Shaping a minibinder against a Parvularcula N-acetyltransferase

The target is an N-acetyltransferase from Parvularcula, or possibly one domain of it. The site is a helical face flanked by strands and loops. The binder is a helical protein of 64 residues. Every structure and outcome here is computed, and no binding has been measured.

Target sequence: MSEIDWELRPYEASDEAAVDALLRASFDSPAEAELVVQLRKDSDAEIELVADSEGEILGYVILSRMIAPERALGLGPVATTEPHRGTGIASTLIESGLALATANDWLSVFLLGDPAFYERFGFSVDDADAFQGAFAGPYLQVAFLDEEEGPRKGEVTYAKAFARFESAD

Starting binder: MNFFKFFYEELLKAPNEEQERKLLKAFINFLKRYAKENGLSKDELEEMVFYALSILREVKKEKQ

Here is the predicted structure of the unmutated complex.
Amino acid sequence: MSEIDWELRPYEASDEAAVDALLRASFDSPAEAELVVQLRKDSDAEIELVADSEGEILGYVILSRMIAPERALGLGPVATTEPHRGTGIASTLIESGLALATANDWLSVFLLGDPAFYERFGFSVDDADAFQGAFAGPYLQVAFLDEEEGPRKGEVTYAKAFARFESAD
Amino acid sequence: MNFFKFFYEELLKAPNEEQERKLLKAFINFLKRYAKENGLSKDELEEMVFYALSILREVKKEKQ
């Protein structure tokens, strides 16, 4: 099961159709696929990575520019093809996105997700509790990429494309 | 200049994923400094980062 060869690499424009199909197959609605398209149009798609097995896209992650706090990225969506879930592809994509964010001087990464899964990568709900915003709550988490520099409290505001996920109430 | 070999050897010694993550973070910060000191481009730094990530992936396979 963990013996499938695949390559971690940057997203390329030629991947667009395969990534779109993967996202639509992975989520209950088209919203996540549409989010990614809009993030690219808005120039907010900062880091995009794929897991590529001989031309087949097995997984995808995006880290997008946040409006606040400063020098922060939002991680997600993350998707892997159904046959390859649970084989470490998502974990590798997440770790690699965080490494590239660190290398490019980003200070923090936020996400919305299951704390039990993301804790292993250094994400913390408790650390995120000091931030306020539309998505503040029990699923908002932050990983600080620099131990000393960067805001540890204040507003958290995602890229405008994320408005599609904001609660009406 | 065999700092990738050093990174590989240190990863093999790491007792758990938390220590591997800390080693990776420290190594990425080293690569940033190295790239700045040697005038490397963003693309060249990213190539080194991808190589470091491939090393981590190989070590995780070896430790299974």

At the outset, the binder's second helix sets I28 against target A99, T102 and A103, while its R21, K25 and K32 form polar contacts. The third helix lays V49, F50 and L53 across a largely nonpolar patch that includes target L8, A99 and L100. Mutations always refer to the binder, and each variant is compared with the current lead, initially the starting design.

What does K32R + R57Y do? It is predicted to be damaging. R32 keeps the salt bridge to target D105 and adds target D146, but loses the hydrogen bond to the backbone of target T102. Y57 leaves target W6 for T92 and E95. Both sites give up backbone hydrogen bonds, which may matter more than the new contacts.

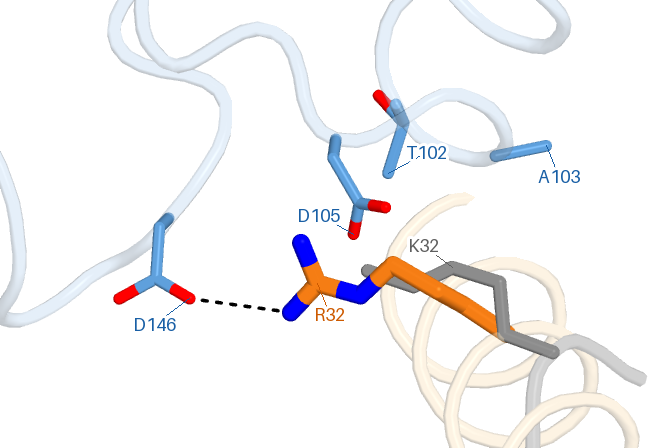
K32R beside target T102, A103, D105 and D146, with the old side chain gray, the new one orange and the target blue. These views use one predicted model apiece and draw its polar contacts as dashes; the description keeps to bonds found in a majority of the models.

How about F6I + K42Q? This pair is predicted to be advantageous and becomes the current lead. Position 6 has no lasting target contact either way. K42 only grazed the target, whereas Q42 hydrogen-bonds to target N104 and the backbone of A103. An amide, able to donate and accept, plausibly suits this polar edge, though F6I may also contribute.

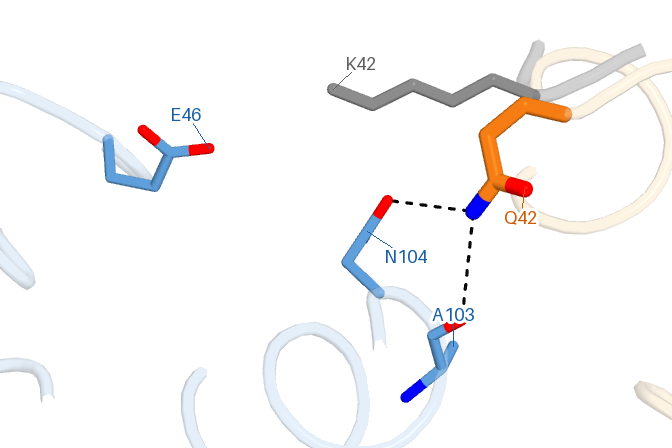
K42Q near target E46, A103 and N104.

What happens with N29V + E46V? The prediction is damaging. V29 loses a faint touch on target T102. Binder E46 hydrogen-bonded to target N104, which valine's side chain cannot do, so this lost bond is a plausible cost.

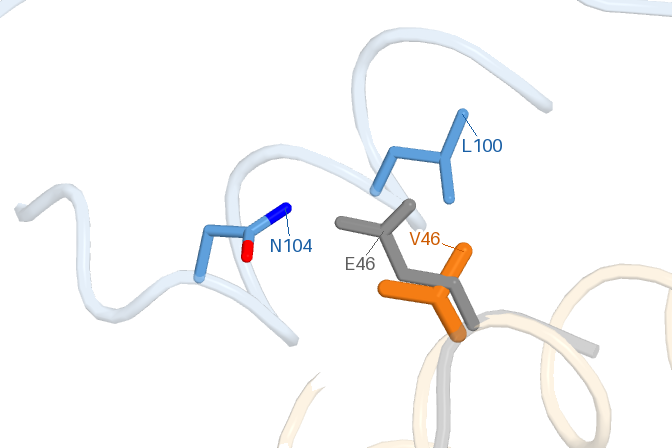
E46V next to target L100 and N104.

And I28V? It is predicted to be tolerated, with no clear gain, so the lead stands. One carbon shorter, valine still meets target T102 and A103 but no longer reaches A99. Binder K25 also loses contacts with target F144 and L145, apparently at little cost.

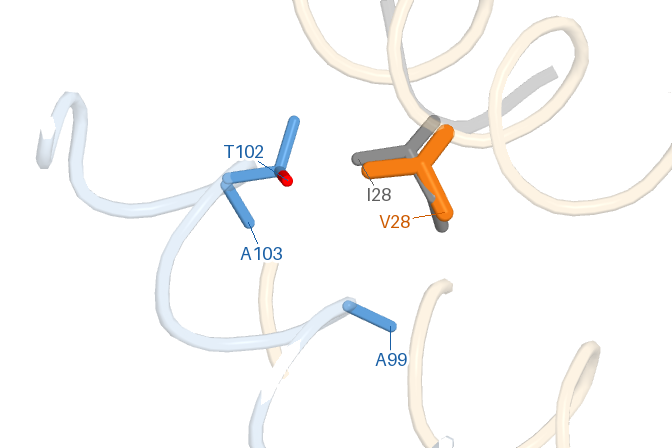
I28V facing target A99, T102 and A103.

Where does L12K + N29F take us? It is predicted to be tolerated and is not kept. Position 12 stays clear of the target. F29 rests against target T102, which asparagine only brushed, and binder E46 gains contact with target L100, without any net benefit.

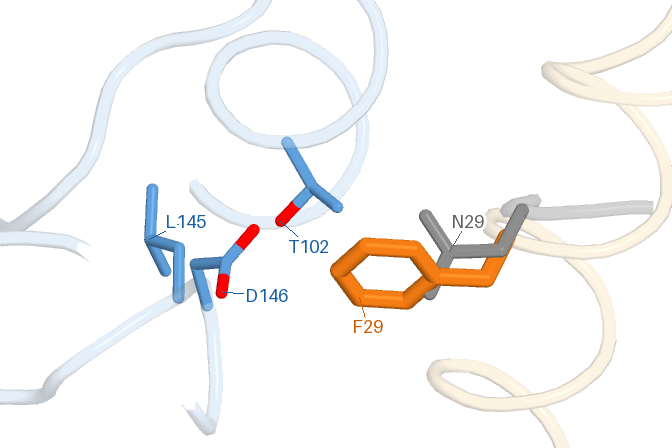
N29F with target T102, L145 and D146.

What of L56A + K61L? The prediction is tolerated, leaving the lead unchanged. L56 only skimmed target E95, and neither new residue holds a target contact, so both positions seem peripheral. Binder R21 picks up a salt bridge to target E95, while binder K25 slips off target L145.

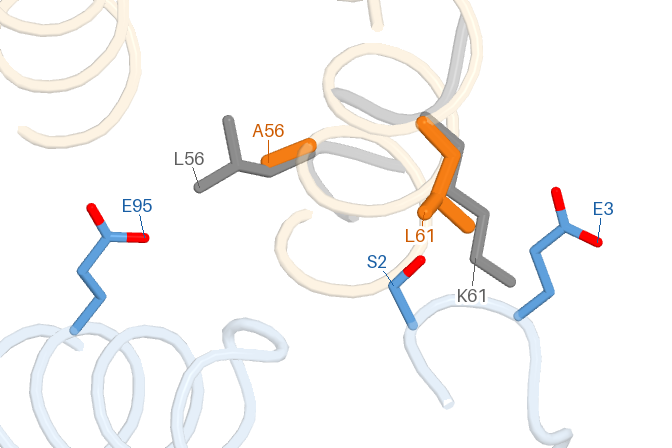
L56A + K61L near target S2, E3 and E95.

How does I28L fare? It is predicted to be severely damaging. Leucine retains target A99 and T102 but loses A103. Binder K25 loses the same contacts as it did with I28V, so that hardly explains the difference. Isoleucine and valine both branch at the beta carbon and both touch target A103, suggesting that shape matters more here than volume.

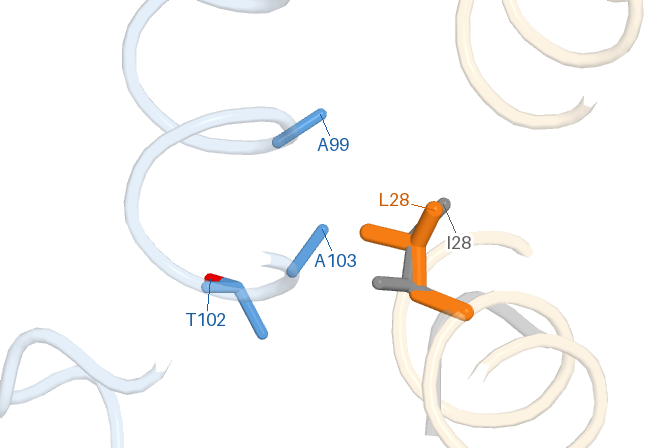
I28L against target A99, T102 and A103.

What follows from L45I + V49I? A strongly damaging effect is predicted. I45 loses a light contact with target A103. Position 49 shifts from target A99 and L100 to L100 and A103, and binder Q42 loses its bond to the backbone of target A103. Extra bulk may disturb a close fit, though the two mutations cannot be separated here.

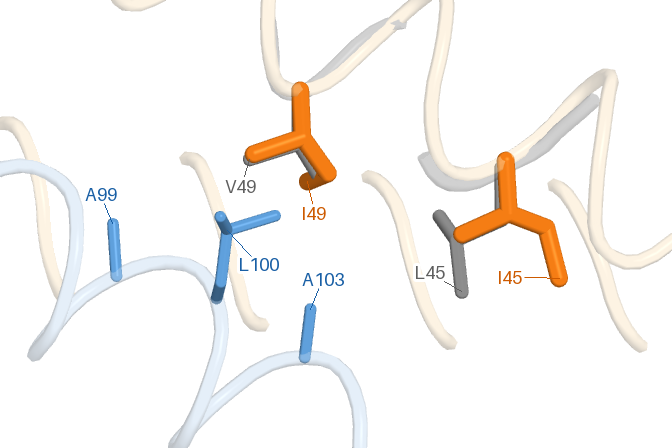
L45I + V49I beside target A99, L100 and A103.

What about K25Y + K32L? This variant is predicted to be severely damaging, and the binder adopts a different pose. K25 made a salt bridge to target E147 and bonded to the backbone of F144 and L145, while K32 engaged target T102, A103 and D105. Now Y25 lies on the patch around target L8 and L100, and L32 on target W6. Replacing both charges with hydrophobic groups may favor the rival orientation.

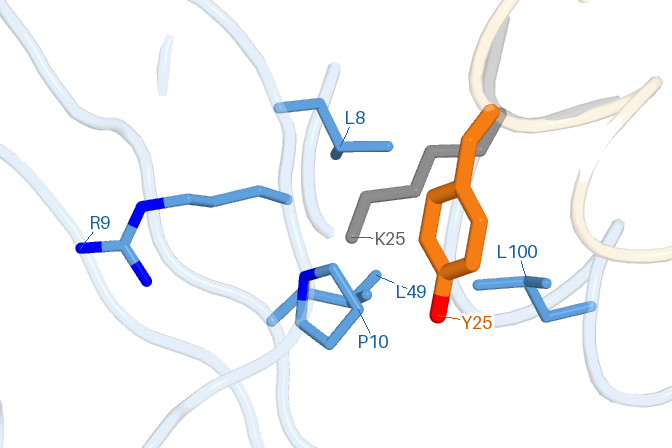
K25Y with target L8, R9, P10, L49 and L100, the old binder overlaid on the new pose.

What does R21A + K25L bring? It is predicted to be tolerated, and the lead stays. A21 still touches target F121 but drops the hydrogen bond to the backbone of R120. L25 trades lysine's polar contacts for packing on target T102 and L145. Binder E17 forms a salt bridge with target R120, perhaps compensating.

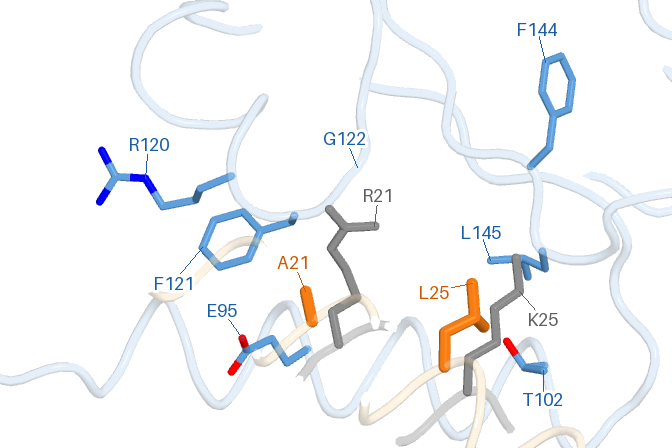
R21A + K25L near target E95, T102, R120, F121 and L145.

And R21A alone? This too is predicted to be tolerated and is not kept. Alanine only grazes target E95, R120 and F121, while binder E17 again pairs with target R120 and also bonds to target S91. The arginine appears dispensable in this setting.

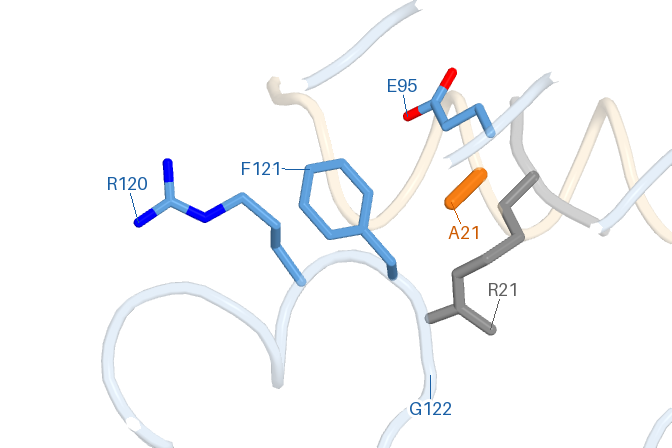
R21A with target E95, R120, F121 and G122.

What comes of R21G + L45V? The prediction is heavily damaging. G21 loses its hold on target R120 and F121, while V45 brushes target A103 much as leucine did. Since alanine is tolerated at 21, the contacts explain little. Glycine and valine both favor helices less than the residues they replace, so the binder's own structure may suffer.

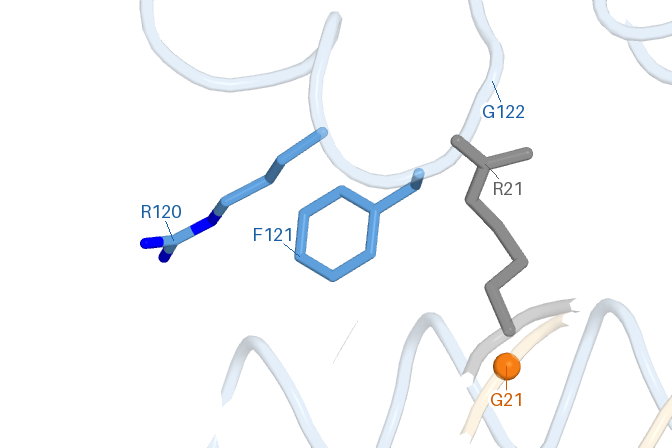
R21G near target R120, F121 and G122.

How does E17M + K25A compare? It is predicted to be tolerated, and the lead is unchanged. M17 settles against target R120 and F121, where glutamate only grazed R120. A25 gives up lysine's contacts with target F144, L145 and E147. Either those contacts are worth little or methionine offsets their loss.

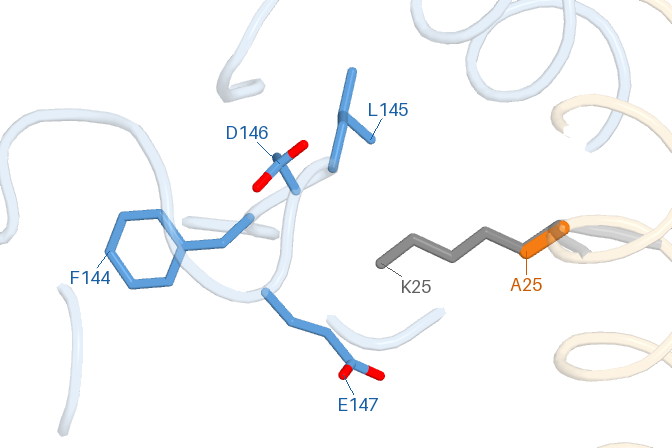
K25A beside target F144, L145, D146 and E147.

What does K60R do? It is predicted to be advantageous and joins the current lead. Lysine only skimmed target E95, but arginine forms a salt bridge with it, probably helped by its longer reach and broad guanidinium group. Binder R21 also pairs with target E95, and binder R57 gains target T92, although binder K25 loses contacts with target F144 and L145.

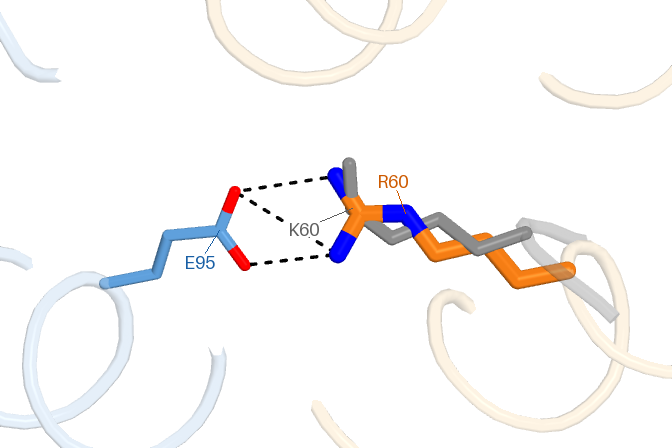
K60R with target E95.

What about Q42K + L53A? The pair is predicted to be severely damaging. K42 gives up the hydrogen bonds to target A103 and N104. L53 lay against target L8 and S96, while alanine only just reaches S96, probably leaving a gap. Binder R21 also loses its salt bridge to target E95. Either mutation could contribute.

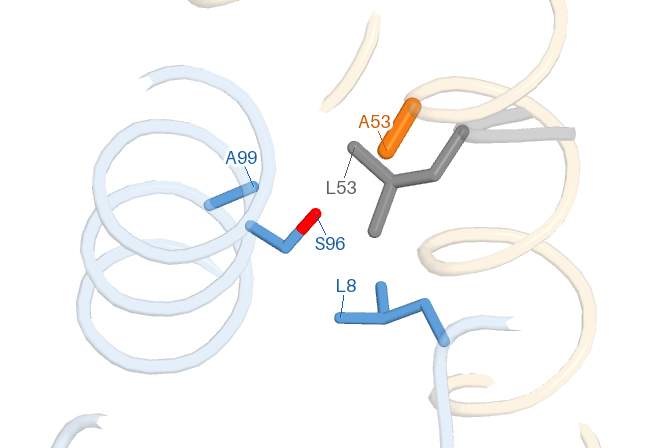
L53A facing target L8, S96 and A99.

How does V49L turn out? It is predicted to be strongly damaging. Like isoleucine earlier, leucine meets target L100 and A103 instead of A99 and L100. Binder Q42 and L45 both lose their contacts with target A103. This single mutation supports the idea that a larger side chain here pushes its neighbors away from the target.

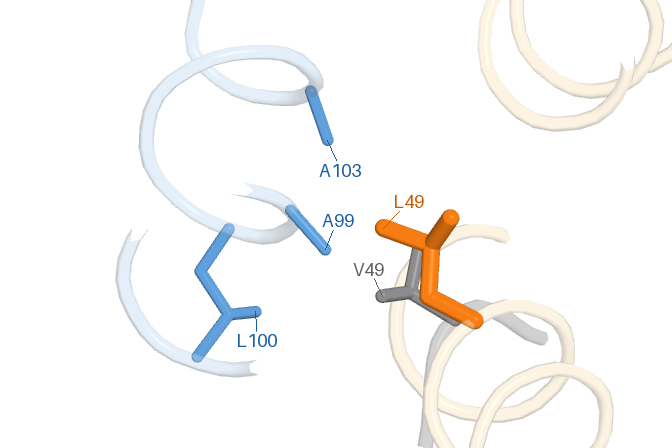
V49L against target A99, L100 and A103.

What happens with A26D + N29F? It is predicted to be advantageous and becomes the current lead. F29 again rests on target T102, while position 26 has no lasting target contact before or after. N29F brought no gain alongside L12K in an earlier lead, so the benefit cannot be assigned to the ring alone, and the contacts leave the difference unexplained.

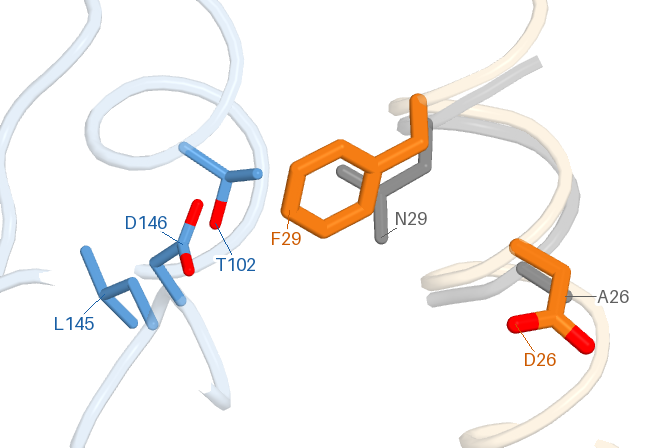
A26D + N29F near target T102, L145 and D146.

And Q42E + L53R? The prediction is severely damaging, and no reliable bound arrangement emerges. New contacts therefore cannot be read. Glutamate cannot donate a hydrogen bond to the backbone of target A103 as glutamine can, and arginine brings charge to where leucine met target L8 and S96. Either could upset the fit.

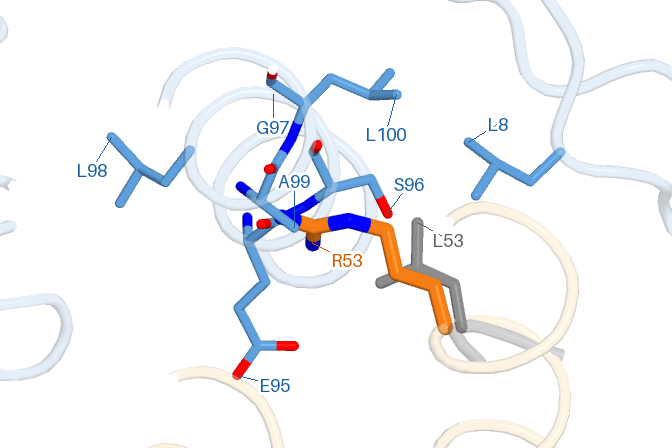
L53R overlaid on the earlier pose, near target L8, E95, S96, A99 and L100.

What does R57L + R60N give? It is predicted to be damaging. L57 still touches target W6 but loses the bond to its backbone and the contact with target T92. N60, short and neutral, gives up the salt bridge to target E95. Both losses plausibly count.

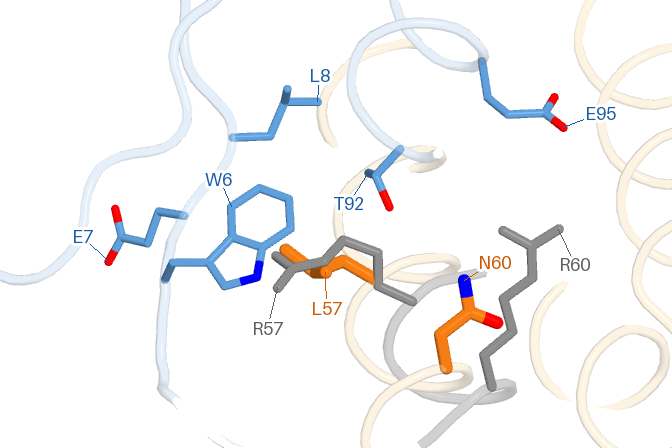
R57L + R60N with target W6, T92 and E95.

The best design overall carries F6I + A26D + N29F + K42Q + K60R. It is predicted to be far better than the start, with a confidently modelled interface.

Final binder: MNFFKIFYEELLKAPNEEQERKLLKDFIFFLKRYAKENGLSQDELEEMVFYALSILREVRKEKQ

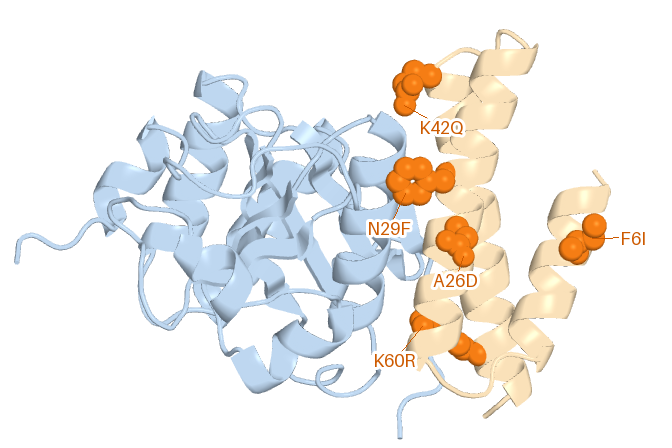
The final complex, with the target pale blue, the binder pale orange and the changed side chains as orange spheres.

What, then, does this target want? The predictions favor a closely fitted nonpolar center. Binder position 28 suits a beta-branched side chain, isoleucine or valine, against target T102 and A103, and position 49 suits a small valine on target A99 and L100. Binder L45, F50 and L53 complete this surface, with F29 beside it, although F50 is never varied and the others change only in pairs.

Around that center, the predictions favor polar side chains with specific partners. Binder R60 pairs with target E95, the only gain traced to a single mutation. Paired mutations also support binder Q42 and E46 at target N104, binder K32 at target T102 and D105, and binder R57 at target W6. Binder positions 21 and 25 are more forgiving, each accepting alanine. The predictions argue against leucine at 28 and extra bulk at 49 and, less certainly, against glycine at 21, a shortened or beta-branched residue at 45, alanine or arginine at 53, and hydrophobic replacements at 25 and 32 together.